# Shaping a nanobody against a regulator of ribonuclease activity B domain

The starting design was a 126-residue nanobody that could not be placed with confidence on its target, a regulator of ribonuclease activity B domain-containing protein from Solimonas. Every structure and effect described here was computed, and none was measured.

Target sequence, possibly one domain of the protein: MSEEATLEGEHREREQNRLAVEALEDNGDDLATPREIDHFIYFDDLDGLTRFEQQVQGLGFRLRHHVETEQGRPGLQVYRIDIPSLERIDEVTLPLYRAALACGGQYDGWESQVVE

Starting nanobody: QVQLQESGGGLVMTGGSLRLSCAVSGRTSGIYVMAWFRQAPGKEREFVSGMNLFRGLTYSADSVKDRFTISRDKTKNTVYLQMNSLKPEDTAVYYCAADVRFGHGGISRLSAYYYWGQGTQVTVSS

Structure prediction before any mutation:
């Protein structure tokens, strides 16, 4: 993975984060209350999944579910308590994005219950 | 505004198969997650398998992941649970559940679901 391709991917992730934060705000979220935020990652194989899970556990993420795509790709849903503000969310998701790439996976984004 | 109706339950021998269906009617746009739960006599309702419809993800409890497969038919607003290699321990009432928001704590939590079906009985005999 070239440095240029990685930076392009990270720019796309920042843009997706902005859209997700806007969606929370549009639904009444204060964007300031800590809550569990779930993240979704898919992998080419179980070895990459295992490496990723162990790596992000060191960052404080916990496993919620092992998942599969409809096509049978293995994946993880992991969570951590974070604040989904514009100022903070990139610092939460970009380490996961990078870890996913390093482990032969694809970071697909995050979800949060609306907190008013 | 959303109604769920399960079907496909019945009596089956150990090792057999059943396919449950959950028909969704009413205001179906915006349903984000759907899941199957089950409740055996004297036990709490437990997660079996679910689908995040927005992301196209499937989830299964460890006890069933090698035997049960959740799927959907977008054109019929129907979610299915294919249950293979059935065991007496699978005997339960199976409920379909849905929500328009992905709830706190993820797809396996009961509190994530606002809409529920009436349930369908599955009985696995030895």
């Amino acid at each position: 993975m070239s440095e240029e391709a990685t930076l392009e991917g990270e720019h796309r992730e920042r843009e997706q984060n902005r859209l997700a934060v806007e969606a929370l705000e549009d639904n009444g979220d204060d964007l300031a209350t800590p809550r569990e935020i779930d993240h979704f990652i898919y992998f080419d194989d179980l070895d990459g999944l295992t490496r990723f899970e162990q790596q992000v556990q060191g960052l404080g993420f916990r496993l919620r579910h092992h998942v599969e795509t409809e096509q049978g790709r293995p994946g993880l849903q992991v969570y951590r308590i974070d604040i989904p503000s514009l100022e903070r969310i990139d610092e939460v998701t970009l380490p996961l994005y990078r870890a996913a790439l390093a482990c032969g996976g694809q970071y697909d984004g995050w979800e949060s219950q609306v907190v008013e | 505004q959303v109604q769920l109706q399960e079907s496909g339950g019945g009596l089956v021998m150990t090792g057999g198969s059943l396919r449950l269906s959950c028909a969704v009617s009413g205001r179906t746009s915006g349903i984000y997650v759907m899941a199957w739960f089950r409740q055996a006599p004297g036990k709490e309702r437990e997660f079996v398998s679910g689908m995040n419809l927005f992301r196209g993800l499937t989830y299964s409890a460890d006890s069933v992941k090698d035997r049960f497969t959740i799927s959907r038919d977008k054109t019929k607003n129907t979610v299915y649970l294919q249950m293979n290699s059935l065991k007496p321990e699978d005997t339960a009432v199976y409920y379909c559940a849905a929500d328009v928001r992905f709830g706190h704590g993820g797809i396996s939590r009961l509190s994530a679901y606002y809409y529920w079906g009436q349930g369908t009985q599955v009985t696995v005999s030895s």

Residues are numbered sequentially along each chain, without an antibody numbering scheme. Each candidate was made from the best design up to that point, the current lead, and compared with it.

## 1. I107V

Changing I107 to valine in CDR3 gave a far better predicted binder, which became the current lead. The nanobody now had a defined position, with V107 just grazing target H65. Valine is a slightly shorter hydrophobic residue and may have fitted more easily, but so light a contact does not explain so large a gain.

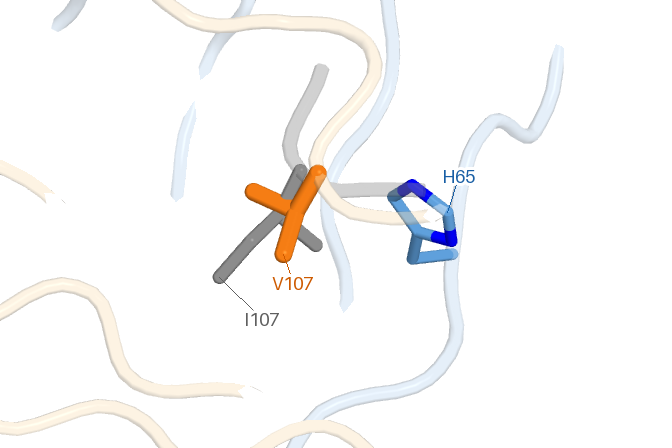
I107V beside target H65, with the old side chain in gray, the new one in orange and target residues in blue. Throughout, dashed lines are the polar contacts of just the one model drawn; a bond that most other predictions lack is treated as absent in the text.

## 2. Y32H and H104N

Together, Y32H in CDR1 and H104N in CDR3 were predicted to be very harmful. Y32 had rested against target E111 and hydrogen-bonded to it, while H104 had no consistent partner. The candidate could not be placed reliably. Histidine may have been too short to replace tyrosine, though neither change was tested alone.

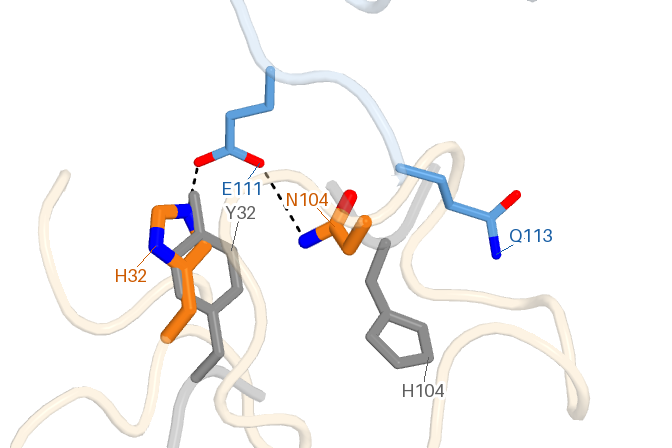
Y32H and H104N with target E111 and Q113.

## 3. G105P

The CDR3 change G105P made a poorer predicted binder. The glycine backbone had hydrogen-bonded to target H65 and Q77, whereas proline only brushed target R64. Binder R109 also came near R64, pairing positive charges. Proline lacks an amide hydrogen and restricts the backbone, so it may have disturbed the shape of the loop.

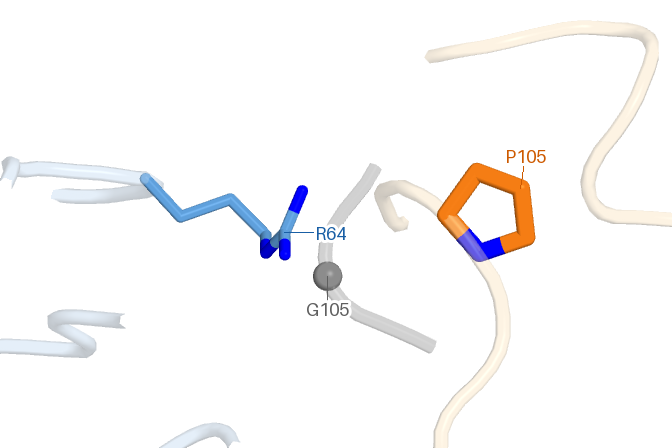
G105P near target R64, with the old binder laid onto the new pose.

## 4. Y59F and G105L

Combining Y59F in CDR2 with G105L was predicted to be very harmful. Y59 had lain against target H65 and V67 and hydrogen-bonded to Q77, which the G105 backbone also bonded. With the tyrosine hydroxyl gone and a bulky leucine added, no dependable binding position emerged. Either change could have been responsible.

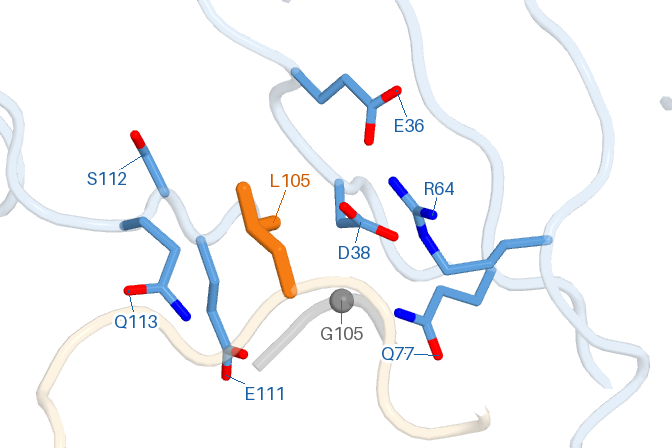
G105L amid target residues including D38, R64, Q77 and E111.

## 5. Y59F and G105T

Pairing Y59F with G105T gave a far poorer predicted binder. F59 kept the ring contacts with target H65 and V67 but could not bond to Q77, and T105 leaned on target D38 without glycine's backbone bonds. Binder N52 lost its hydrogen bond to target E111, and binder R109 approached target R64. Loss of the bonds around Q77 was a plausible cause, but the changes were not separated.

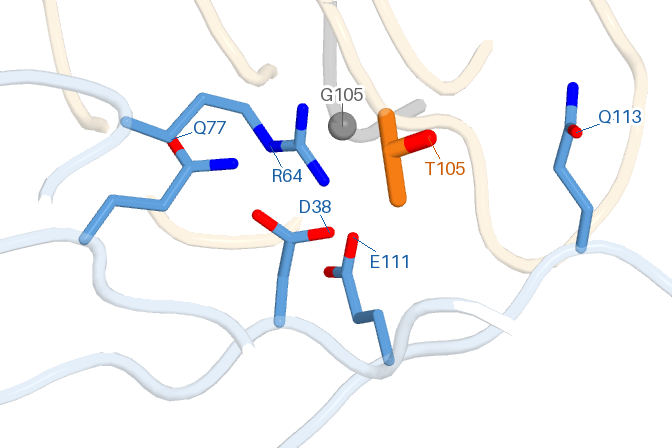
G105T with target D38, R64, Q77, E111 and Q113.

## 6. T58R

T58R in CDR2 was predicted to be very helpful and was carried into the current lead. Arginine kept threonine's backbone-to-backbone hydrogen bond with target E68 and added a salt bridge to the same residue. This charge pairing apparently outweighed the loss of hydrogen bonds from binder N52, R55 and G105 to target E111, D108 and H65, respectively.

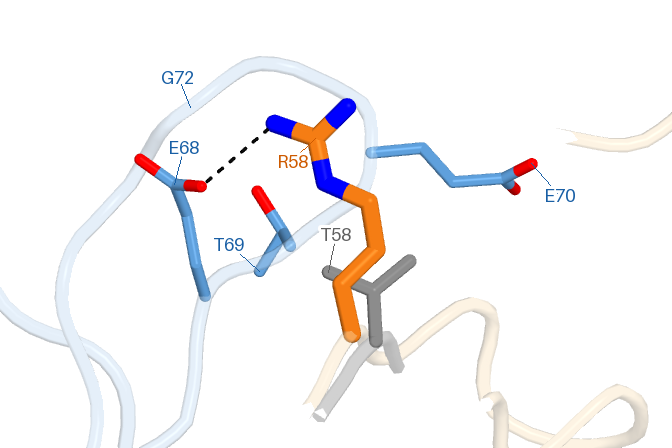
T58R alongside target E68, T69, E70 and G72.

## 7. R55F and G103Y

A far poorer predicted binder resulted from R55F in CDR2 with G103Y in CDR3. R55 had lain against target F40 and E111, formed salt bridges with target D108 and E111, and bonded to the backbone of target W110. Binder G103 had shared a backbone hydrogen bond with target Q113. The candidate's placement was uncertain. Phenylalanine cannot pair with acidic residues, but the bulk added at 103 may also have mattered.

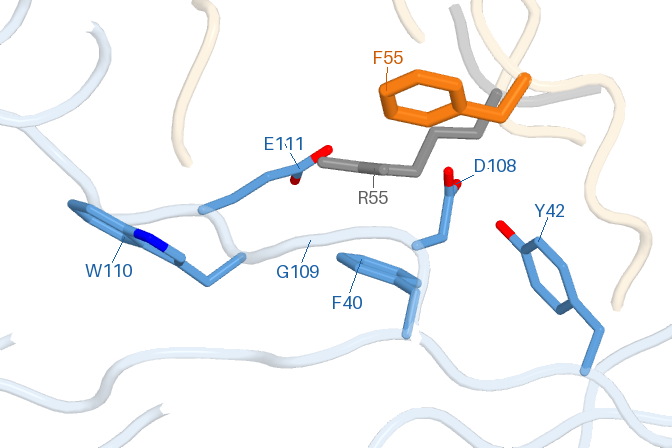
R55F with target F40, D108, W110 and E111, the variant laid onto the earlier design's pose.

## 8. G106Y and S108D

The CDR3 changes G106Y and S108D produced a better predicted binder, and both entered the current lead. Glycine had only skimmed target R64, and serine target H65. Now Y106 sat against R64 and binder D108 against H65. An aromatic ring suits arginine's flat, charged end, and aspartate can complement histidine, so either fuller contact could have contributed.

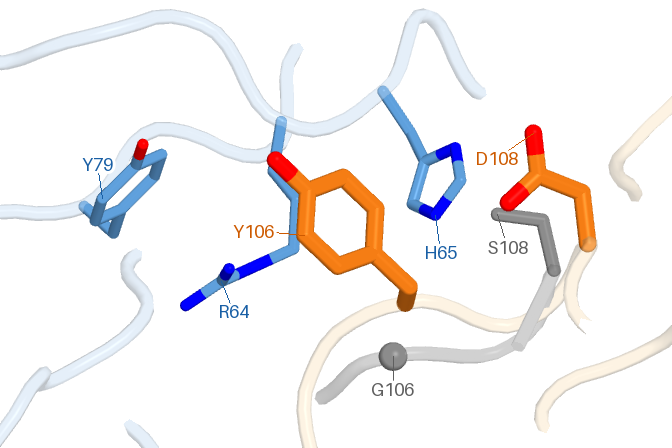
G106Y and S108D with target R64, H65 and Y79.

## 9. Y106E and V107A

Y106E with V107A was predicted to be harmful. E106 stayed against target R64 and gained a salt bridge to it. A107 kept the backbone bond that valine was by now making to target H65, but lost valine's packing there. Binder F102 and H104 also lost contact with target E111 and Q113, respectively. The new charge pair seemingly could not make up for the reduced packing.

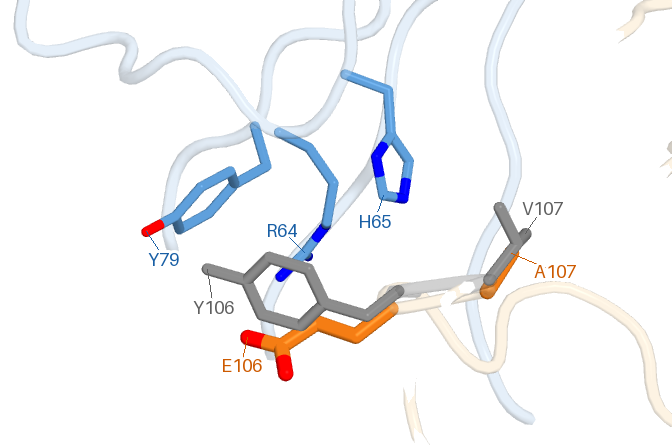
Y106E and V107A with target R64, H65 and Y79.

## 10. R58E

Reversing the charge with R58E gave a far poorer predicted binder. The backbone bond to target E68 and the contact with target E70 survived, but the salt bridge gave way to neighbouring negative charges. In CDR3, F102 and H104 lost their contacts, V107 lost its backbone bond, and R109 neared target R64. With arginine outperforming both threonine and glutamate, positive charge appeared to be what this position needed.

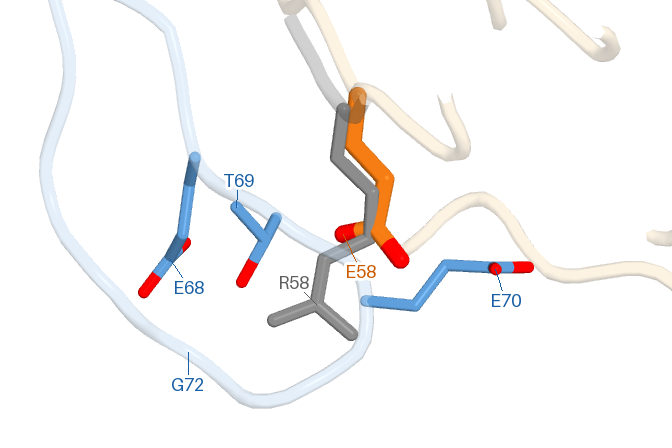
R58E alongside target E68, T69, E70 and G72.

## 11. G56E

In CDR2, G56E was predicted to be harmful. Glutamate preserved glycine's backbone-to-backbone hydrogen bond with the target's loop residue E70 and added side-chain contact. However, it brought one carboxylate close to another, and repulsion probably outweighed the extra packing.

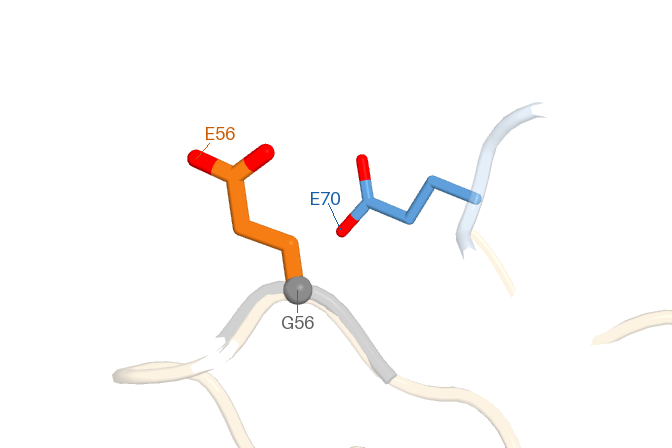
G56E next to target E70.

## 12. Y32P

Y32P made a poorer predicted binder. Tyrosine's hydrogen bond and packing with target E111 disappeared, and proline found no lasting partner. Binder R58, H104 and G105 also lost interactions with target E70, Q113 and Q77, respectively. This single change suggested that Y32 helped steady the wider interface, although proline may also have distorted CDR1.

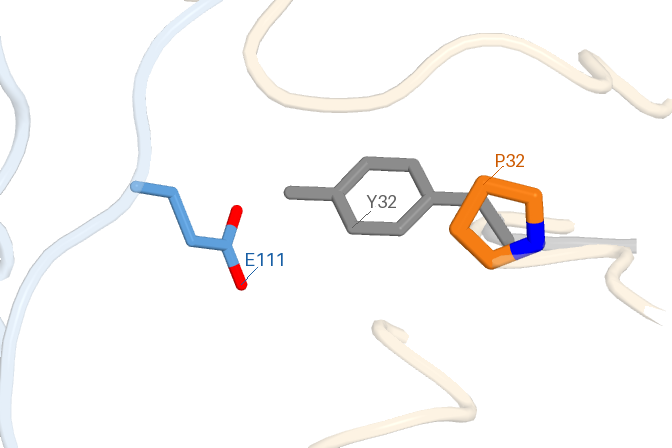
Y32P near target E111.

## 13. F102H

The CDR3 change F102H was predicted to be harmless but no improvement, so the current lead kept phenylalanine. F102 had rested on target E111, while histidine made only glancing contact with E111, S112 and Q113. Binder H104 also came away from Q113. Neither of the original contacts therefore seemed essential.

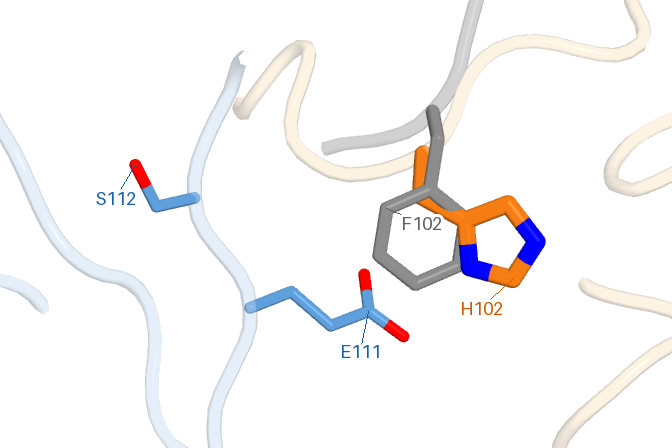
F102H with target E111 and S112.

## 14. G103S

With G103S, the nanobody was a poorer predicted binder. Glycine had lightly touched target E111, S112 and Q113. Serine settled against Q113, while binder H104 lost its contact there. Since F102H had shed that same contact harmlessly, the contacts did not readily explain the decline. The loop may have needed glycine's flexibility.

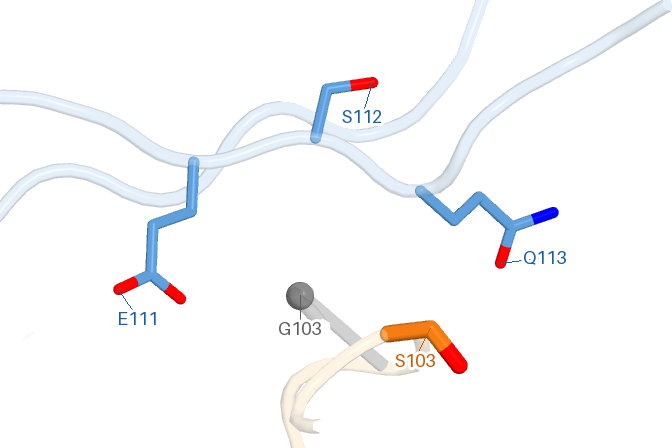
G103S with target E111, S112 and Q113.

## 15. Y59Q

Y59Q was predicted to be very harmful. Tyrosine had covered target H65 and V67 while bonding to Q77, and with glutamine no convincing arrangement of the complex remained. Glutamine can form hydrogen bonds but lacks a broad ring, which suggested that tyrosine's shape and reach mattered here.

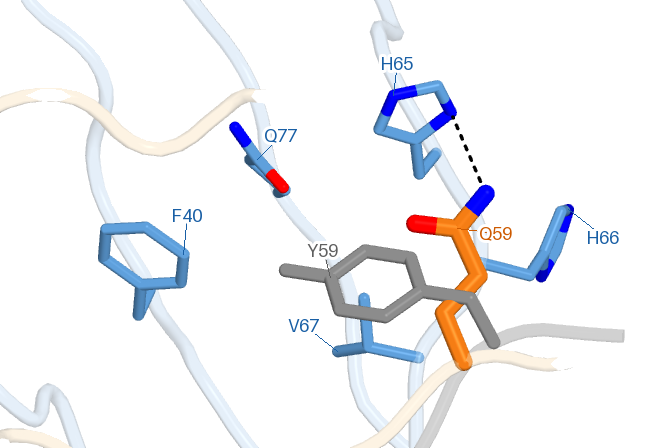
Y59Q with target F40, H65, H66, V67 and Q77.

## The final design and what the target wants

The best design was candidate 8, carrying I107V, T58R, G106Y and S108D. It was a far better predicted binder than the start, with a confidently modelled interface lying mostly on the target's strands.

Final nanobody: QVQLQESGGGLVMTGGSLRLSCAVSGRTSGIYVMAWFRQAPGKEREFVSGMNLFRGLRYSADSVKDRFTISRDKTKNTVYLQMNSLKPEDTAVYYCAADVRFGHGYVDRLSAYYYWGQGTQVTVSS

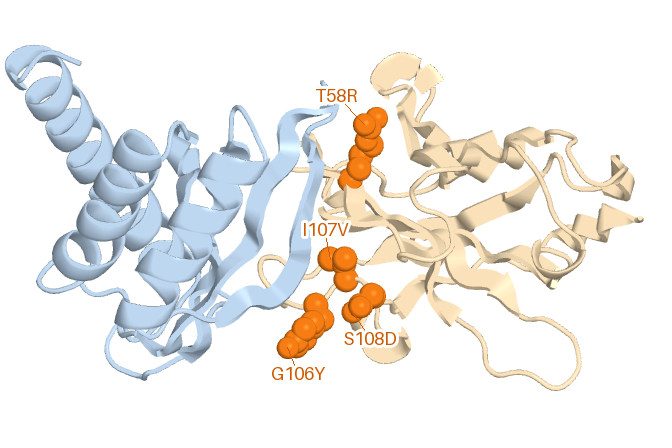
The whole final complex, with the target in pale blue, the binder in pale orange and side chains that differ from the start as orange spheres.

The predictions favored positive charge facing the target's acidic residues. Binder R58 paired with target E68, the clearest case, while R55 paired with target D108 and E111, and framework R72 with target E70. They also favored tyrosines at binder positions 59 and 32, combining packing with hydrogen bonds to target Q77 and E111. Binder L57 lay against target F40, Y42, V67 and T69, and binder M51 against E70, though neither was varied.

In CDR3, the predictions favored valine at 107 against target H65, and the pair of tyrosine at 106 and aspartate at 108 against target R64 and H65. Glycine was preferred at 103 and 105, while 102 tolerated histidine.

The predictions argued against acidic side chains at binder positions 56 and 58, proline at 32 or 105, and giving up the ring at 59. An added contact or salt bridge did not by itself make a better predicted binder, especially when it brought like charges together or came at the expense of existing packing.